Engineer: The target is a biotin attachment protein, and the binder is a nanobody, numbered sequentially along its chain.

Target sequence: MAEYTVVLPQYGMGMQDGEIVRWLKQPGDVVNEGDTLVEVEAAKTTVEVPSPVSGTLTRIVAEVGETIDVRAPIAIIETA

Starting nanobody: QVQLVESGGGLVQAGGSLRLSCAASGYTFGFYTMGWFRQAPGKEREGVAAMILSTDQPLYADSVKGRFTISRDKGKNTVYLQMDSLKPEDTATYYCAAEYLFADEDGGYHWGQGTQVTVSS

This is the structural model for those sequences.
Amino acid sequence: MAEYTVVLPQYGMGMQDGEIVRWLKQPGDVVNEGDTLVEVEAAKTTVEVPSPVSGTLTRIVAEVGETIDVRAPIAIIETA
Amino acid sequence: QVQLVESGGGLVQAGGSLRLSCAASGYTFGFYTMGWFRQAPGKEREGVAAMILSTDQPLYADSVKGRFTISRDKGKNTVYLQMDSLKPEDTATYYCAAEYLFADEDGGYHWGQGTQVTVSS
């Protein structure tokens, strides 16, 4: 069992930070690779952060309404 | 250790085309995107195009939309950048880059060595 801290990605396109708009998964939820975890508003667009792995979302670090710098922690996922 | 290897750069006339490729070898678990940045002399490195690896969603800088196309070979961890309708302003060193989605000590990007693209007028 491995534990991964998911960070807010930059998307390689100059994003600096983002505001957490809503979580589509909750602690305890099973997530599959590609499932949207959270919606983030950056600049003038809403972007979706998909899970990079299959596992269980165990903790939300960045709460709705917070503005988070790129590469800062947002969630923890455990894998089998 | 992850290695990113670019190829396909060169000299081309304005209006021409080039195709870049970037292959990742070694450990690739946890990469969010693979794609390209570019840097011209005297300018800051800027993102060009990226592929979100879990969904195959492409992302493009506004300056290249409609002219550049990113694609990938899922079985080989290789992404391609087809660059059409090239302009002198596209002249730059193009770096393959992969964004690691998990917290790490290295700042989240792995970089290739770069390949030169020169577009003559």

Where does it sit on the target?

Analyst: Along the target strand from Y4 to V7, the following loop with P9, Q10 and Y11, a nonpolar patch of P50, P52 and V53, and the charged R71. The nanobody's CDR3 makes backbone hydrogen bonds to the strand, while CDR1 and CDR2 add packing. All structures and binding outcomes here are computational estimates, and none has been measured.

Engineer: With the starting design as the parent sequence, what do D104E and G108Y in CDR3 do?

Analyst: That variant ranks worse. Binder D104 has no stable target contact, and G108 only grazes target R71. No reliable pose emerges, so the contacts don't explain the drop.

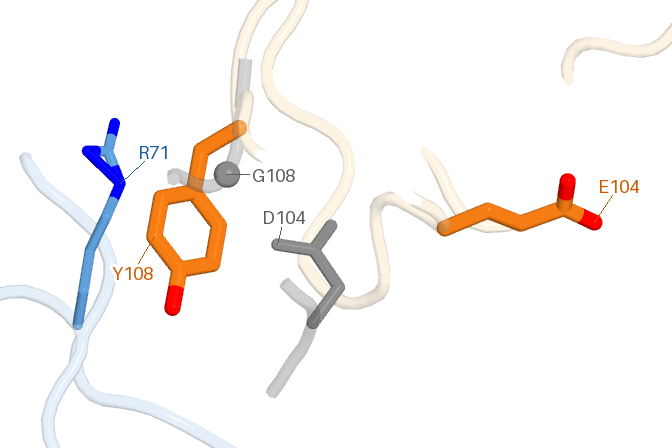
G108Y and D104E near target R71, with old side chains in gray, new ones in orange and target residues in blue. Dashes in these pictures mark polar contacts in a single prediction; the text follows the consensus of the predictions, so the two can differ.

Engineer: What about G108L with Y109L?

Analyst: The pair is predicted to weaken binding. Binder Y109 hydrogen-bonds to target Q10, which a leucine side chain cannot do, and the other leucine adds bulk near target R71. Either could matter, but the variant's placement is uncertain.

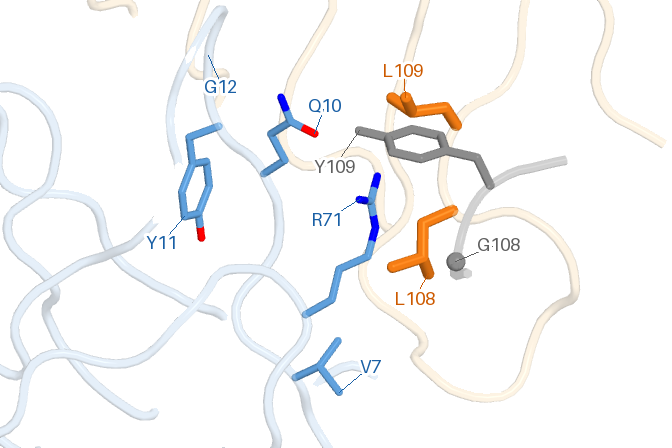
Y109L and G108L with target Q10, Y11 and R71.

Engineer: How do F29S, Y100R and A103E fare together?

Analyst: They are inferior by the score, with no dependable pose. Binder F29 in CDR1 rests against target Y4 and V53, and serine offers much less surface. Binder Y100 and A103 hydrogen-bond through their backbones to target R71 and T5 respectively, so the effect of their new charges is harder to judge.

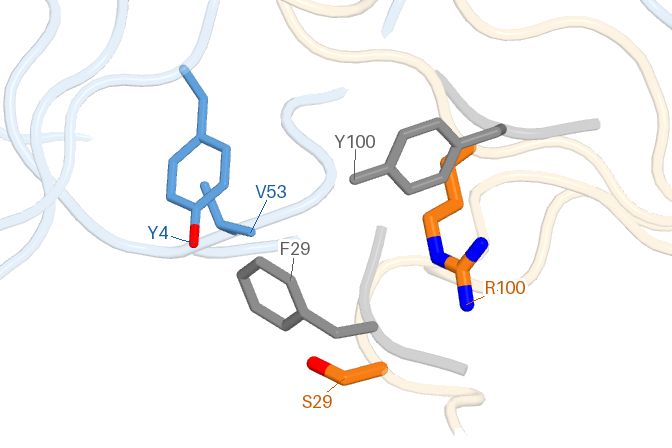
F29S and Y100R overlaid on the parent pose, with target Y4 and V53.

Engineer: And F29S with L59I and G108V?

Analyst: This combination ranks worse. It also removes the ring beside target Y4 and V53, while binder L59 in CDR2 and G108 have only glancing contacts to lose. The missing ring is a plausible cause, but it is not isolated, and the new geometry is unresolved.

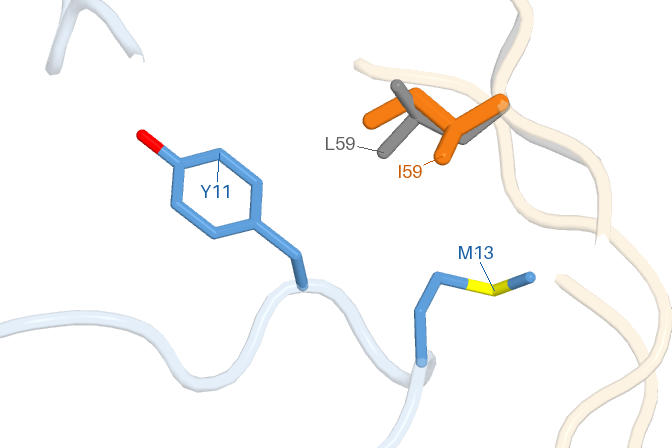
L59I overlaid on the parent pose, with target Y11 and M13.

Engineer: What happens with Y32N and Y100R?

Analyst: They are predicted to diminish binding sharply. Binder Y32 in CDR1 lies against target P9, Y11 and P50 and hydrogen-bonds to Y11. Aromatic rings stack well on prolines, and a small amide probably cannot cover that surface, though there is no trustworthy pose to confirm it.

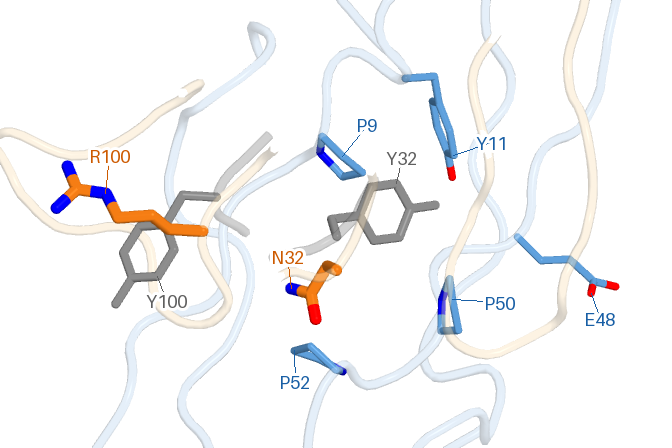
Y32N and Y100R overlaid on the parent pose, with target P9, Y11 and P50.

Engineer: Suppose G108L comes with Y109W?

Analyst: The result is inferior by the score. Tryptophan keeps an aromatic ring but lacks the hydroxyl with which binder Y109 may reach target Q10. The complex is poorly defined, and since both replacements at 109 come with G108L, their effects can't be separated from the loss of glycine.

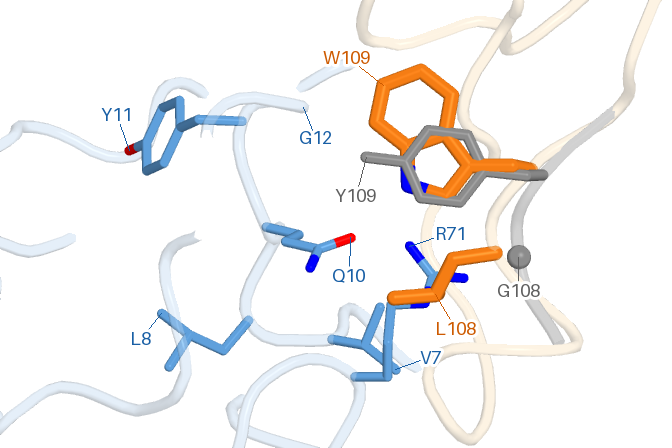
Y109W and G108L overlaid on the parent pose, with target Q10, Y11 and R71.

Engineer: What about S54K, A103V and G107R?

Analyst: These are predicted to weaken binding, and no clear pose forms. Binder S54 in CDR2 brushes the target around E33 and P50, A103 sits on target T5, and G107 skims target R71. Lysine might suit the nearby glutamate, but valine could crowd the strand and arginine could repel R71.

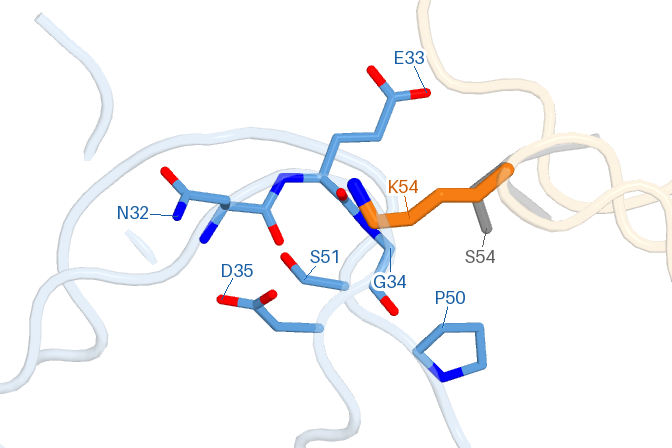
S54K overlaid on the parent pose, with target E33, G34, P50 and S51.

Engineer: How about E99H, Y100L and G107T, all in CDR3?

Analyst: They rank worse. Binder E99 packs against target P9, hydrogen-bonds to the backbone of Q10 and forms a salt bridge with R71. Histidine may not reproduce those polar contacts, but with an uncertain pose and changes on either side, that is only an inference.

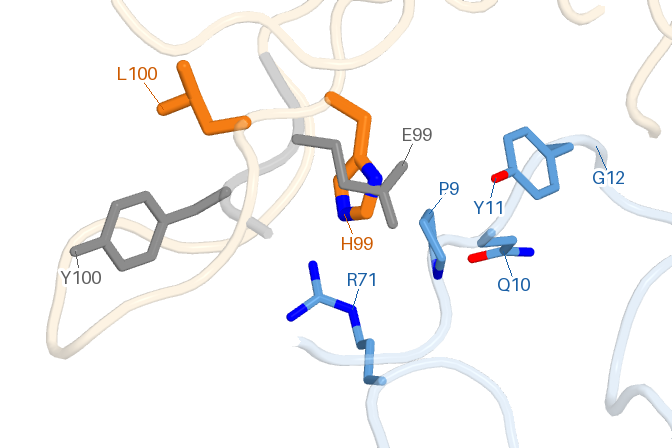
E99H and Y100L with target P9, Q10 and R71.

Engineer: What do I52V and L101Q do?

Analyst: The variant is far inferior by the score. Binder L101 nestles among target V6, P9 and P52 while its backbone pairs with V7, and a polar amide is likely a poor fit there. Valine also shortens the CDR2 side chain resting on target Y11. Neither can be placed with confidence.

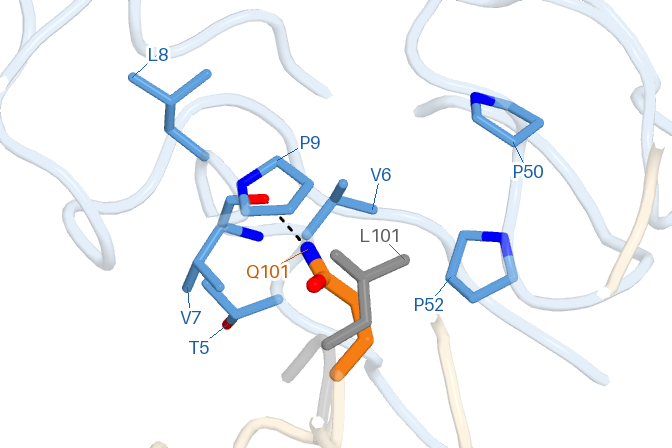
L101Q with target V6, V7, P9 and P52.

Engineer: And Y32G, E99L and L101I?

Analyst: Together they are predicted to diminish binding. Glycine removes the ring over target P9 and P50, leucine cannot form a salt bridge with target R71, and isoleucine branches closer to the backbone that pairs with target V7. Without a settled pose, the blame can't be divided.

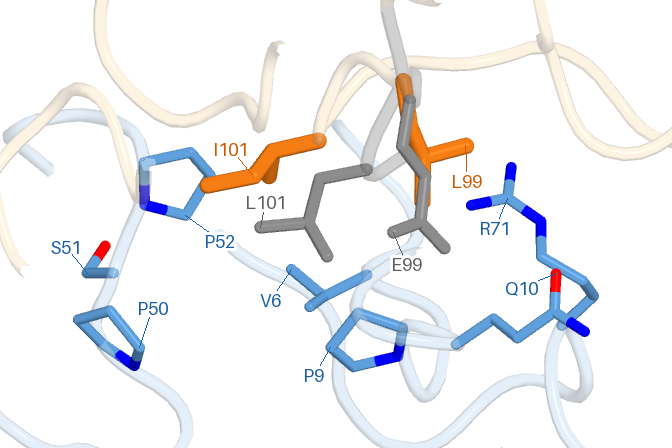
L101I and E99L overlaid on the parent pose, with target P9, P50, P52 and R71.

Engineer: What comes of Y100R with F102Y?

Analyst: This variant ranks far better and becomes the parent sequence. Binder F102 packs against target Y4, V6, P52 and V53 and has a backbone hydrogen bond to R71, whereas Y102 keeps just the packing on Y4 and P52. Binder R100 only grazes target V7, in place of Y100's backbone bond to R71.

Elsewhere, binder L101 trades target V6 for P50, G107 gains a backbone hydrogen bond to target R71, Y109 settles against that arginine, and Y32 loses its contacts with target Y11. The gain may come from a subtle reseating of CDR3. Y100R also appears in earlier, lower-ranking variants, but with other replacements, so neither change can take sole credit.

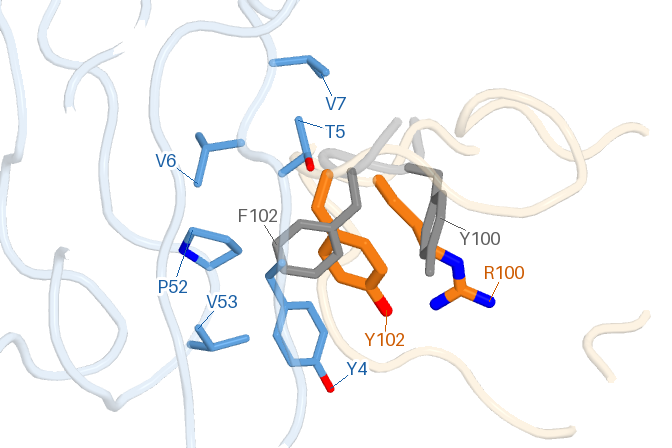
F102Y and Y100R with target Y4, V6, V7, P52 and V53.

Engineer: On that parent sequence, what do Y32K and Y109F do?

Analyst: They are predicted to weaken binding greatly. Lysine puts a flexible, charged chain where binder Y32 covers target P9 and P50. Phenylalanine could still lean on target R71, but its side chain cannot hydrogen-bond to Q10. Both explanations are tentative because the pose is unreliable.

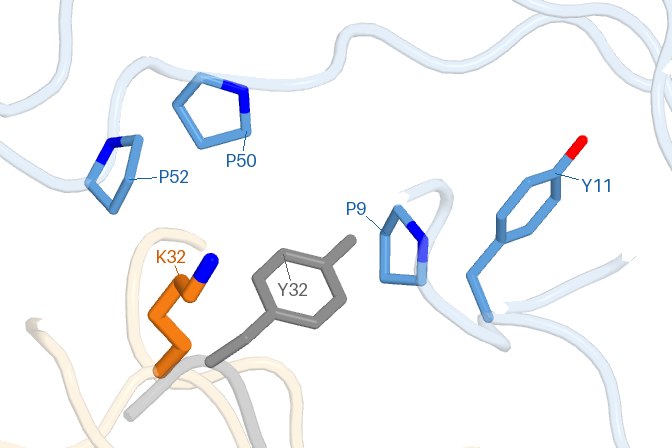
Y32K overlaid on the parent pose, with target P9, Y11 and P50.

Engineer: What about F29S, E99I and A103E?

Analyst: That set ranks worse. Binder S29 gives up the packing on target Y4 and V53 and hydrogen-bonds to target E33, as does the backbone of binder G30. Binder I99 loses E99's packing on target P9 and only skims R71, while E103 loses the backbone bond to target T5. The new polar contacts apparently don't make up for those losses.

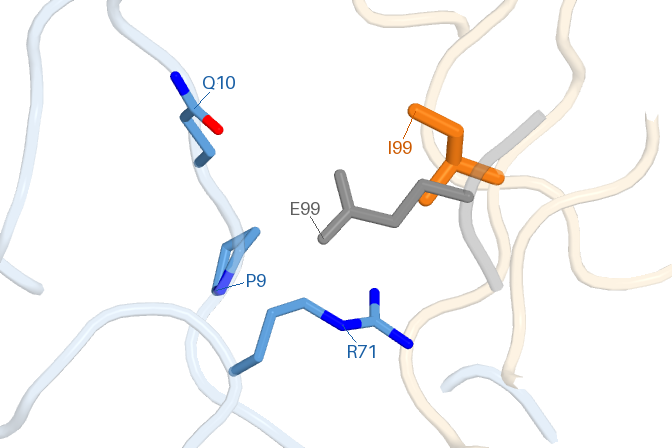
E99I with target P9, Q10 and R71.

Engineer: How do Y27W, Y32N and G107E compare?

Analyst: They are much inferior by the score and yield no credible pose. Binder Y27 in CDR1 has only a faint contact with target Y4, but Y32N again takes the ring off the target prolines. Glutamate might seem a match for target R71, yet binder G107 engages it through the backbone, possibly in a conformation that favors glycine.

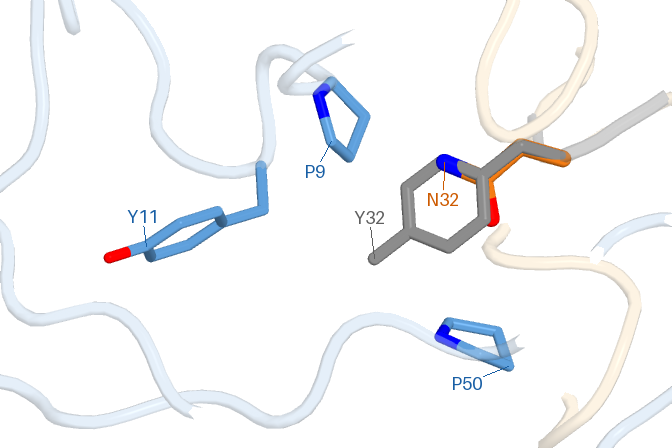
Y32N overlaid on the parent pose, with target P9, Y11 and P50.

Engineer: And L101W with A103D?

Analyst: The pair ranks far worse. Binder L101 fits against target P9, V49, P50 and P52, where tryptophan may be too large. Binder L101 and A103 also pair with the target backbone at V7 and T5, and aspartate is generally a poor strand former. How the variant sits remains unclear.

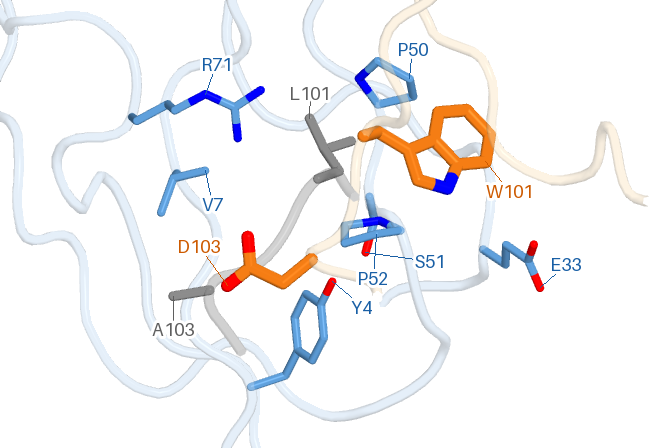
L101W and A103D with target V7, P50 and P52.

Engineer: What is the effect of R100M, Y102W and Y109D?

Analyst: They are predicted to diminish binding substantially. Binder R100 has little direct contact to lose. Tryptophan may overfill Y102's place between target Y4 and P52, and aspartate removes the Y109 side chain that spans target Q10 and R71. No firm pose distinguishes these possibilities.

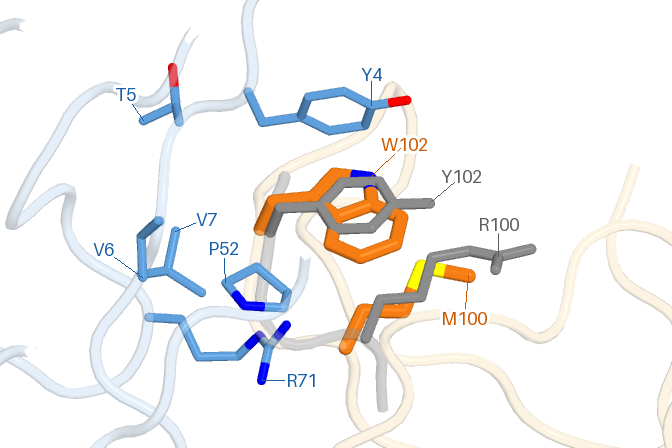
Y102W and R100M with target Y4, V7, P52 and R71.

Engineer: What about G30W, E99K and Y102L?

Analyst: This variant is far inferior by the score, and its placement is doubtful. Tryptophan adds bulk where binder G30 just brushes target P52. Lysine replaces E99's packing on target P9 with a positive charge near target R71, and leucine removes the ring against target Y4 and P52. Any of these could contribute.

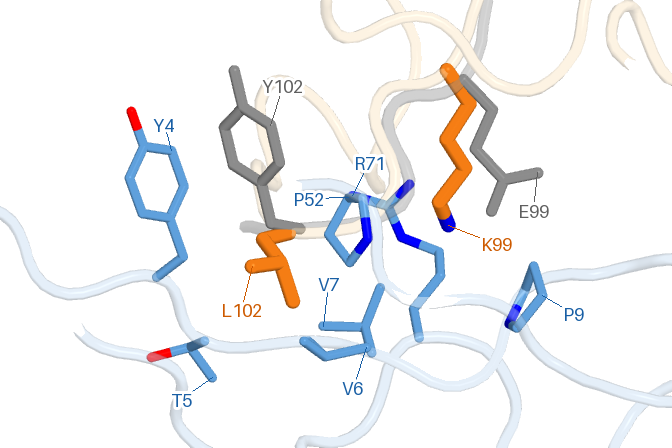
Y102L and E99K overlaid on the parent pose, with target Y4, P9, P52 and R71.

Engineer: How do F29I, Y32F and E99Q fare?

Analyst: They are predicted to strengthen binding, and all are carried into the new parent sequence. Binder E99, which by this stage only packs on target P9, gives way to a glutamine that also packs on Q10 and R71 and hydrogen-bonds to R71 and the Q10 backbone. An amide can both donate and accept hydrogen bonds, which may suit this spot.

Binder F32 keeps the packing on target P9 and P50, so the hydroxyl looks dispensable. Binder I29 gives up F29's packing on target Y4 and V53 and only grazes P52 and V53. Glutamine shows the clearest gain in contacts, but its contribution is not isolated.

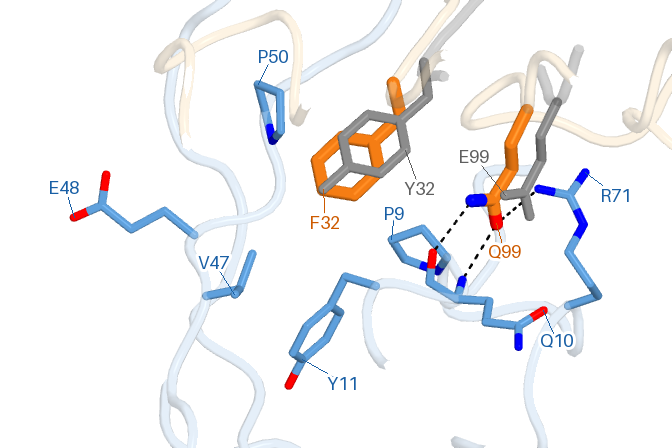
E99Q and Y32F with target P9, Q10, P50 and R71.

Engineer: From there, what do L59Q, L101G and Y102R do?

Analyst: They rank far worse, so the parent sequence stays. Binder G101 keeps the backbone bond to target V7 but loses the packing on P9, P50 and P52, and Q59 loosens leucine's contact with target Y11. Binder R102 still packs on target Y4 and P52 and adds V53, but target R71 loses its hydrogen bonds to binder positions 99, 100 and 102.

There are gains too: binder Y27 packs on target E33, R100 forms a salt bridge with it, and F32 reaches target V49. These seem insufficient to offset the emptied proline patch and the lost bonds.

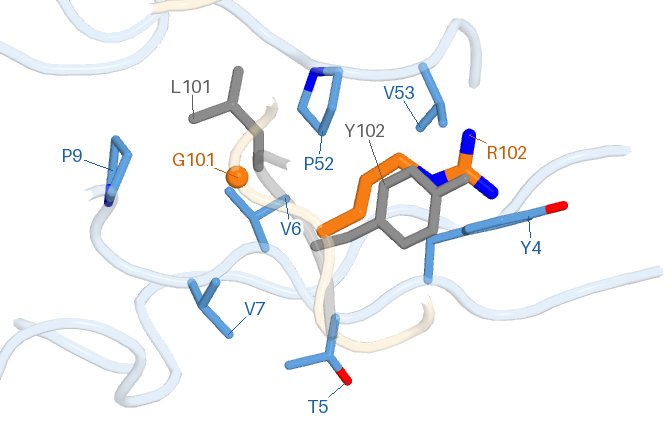
Y102R and L101G with target Y4, V7, P9, P52 and V53.

Engineer: Which design is best overall?

Analyst: The one carrying F29I, Y32F, E99Q, Y100R and F102Y. It ranks far better than the start, and its predicted interface is confident.

Final sequence: QVQLVESGGGLVQAGGSLRLSCAASGYTIGFFTMGWFRQAPGKEREGVAAMILSTDQPLYADSVKGRFTISRDKGKNTVYLQMDSLKPEDTATYYCAAQRLYADEDGGYHWGQGTQVTVSS

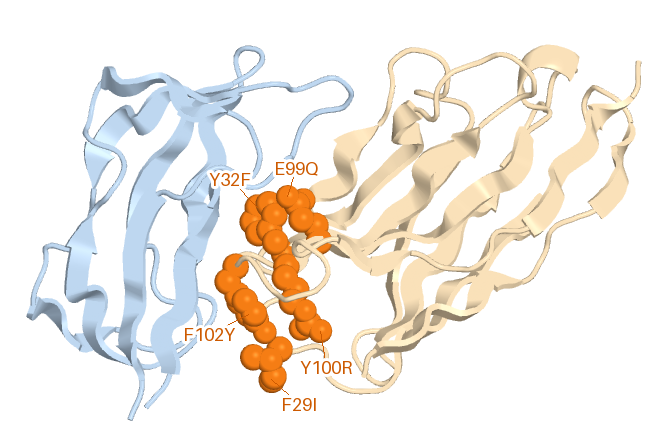
The whole final complex, with the target in pale blue, the binder in pale orange and side chains that differ from the start as orange spheres.

Engineer: So what does this target want from a binder?

Analyst: The predictions favor a CDR3 that pairs with the target strand, through the backbones of binder L101 at V7 and A103 at T5. Around it they favor fitted packing: leucine at binder 101 against target P9, P50 and P52, an aromatic ring at 32 over P9 and P50, and tyrosine at 102 against Y4 and P52. At the edge, binder L59 rests on target Y11 and framework A61 on target M13.

Target Q10 and R71 are the polar anchors. The favored design engages both with glutamine at binder 99 and tyrosine at 109, and adds backbone hydrogen bonds to R71 from R100, Y102 and G107.

The predictions disfavor losing the ring at binder 32, changing the size or polarity of 101, putting acids at 103, or replacing the glycines at 107 and 108. New contacts with target E33 appear only in variants that rank lower. Because every variant combines replacements, these preferences for individual positions remain inferences.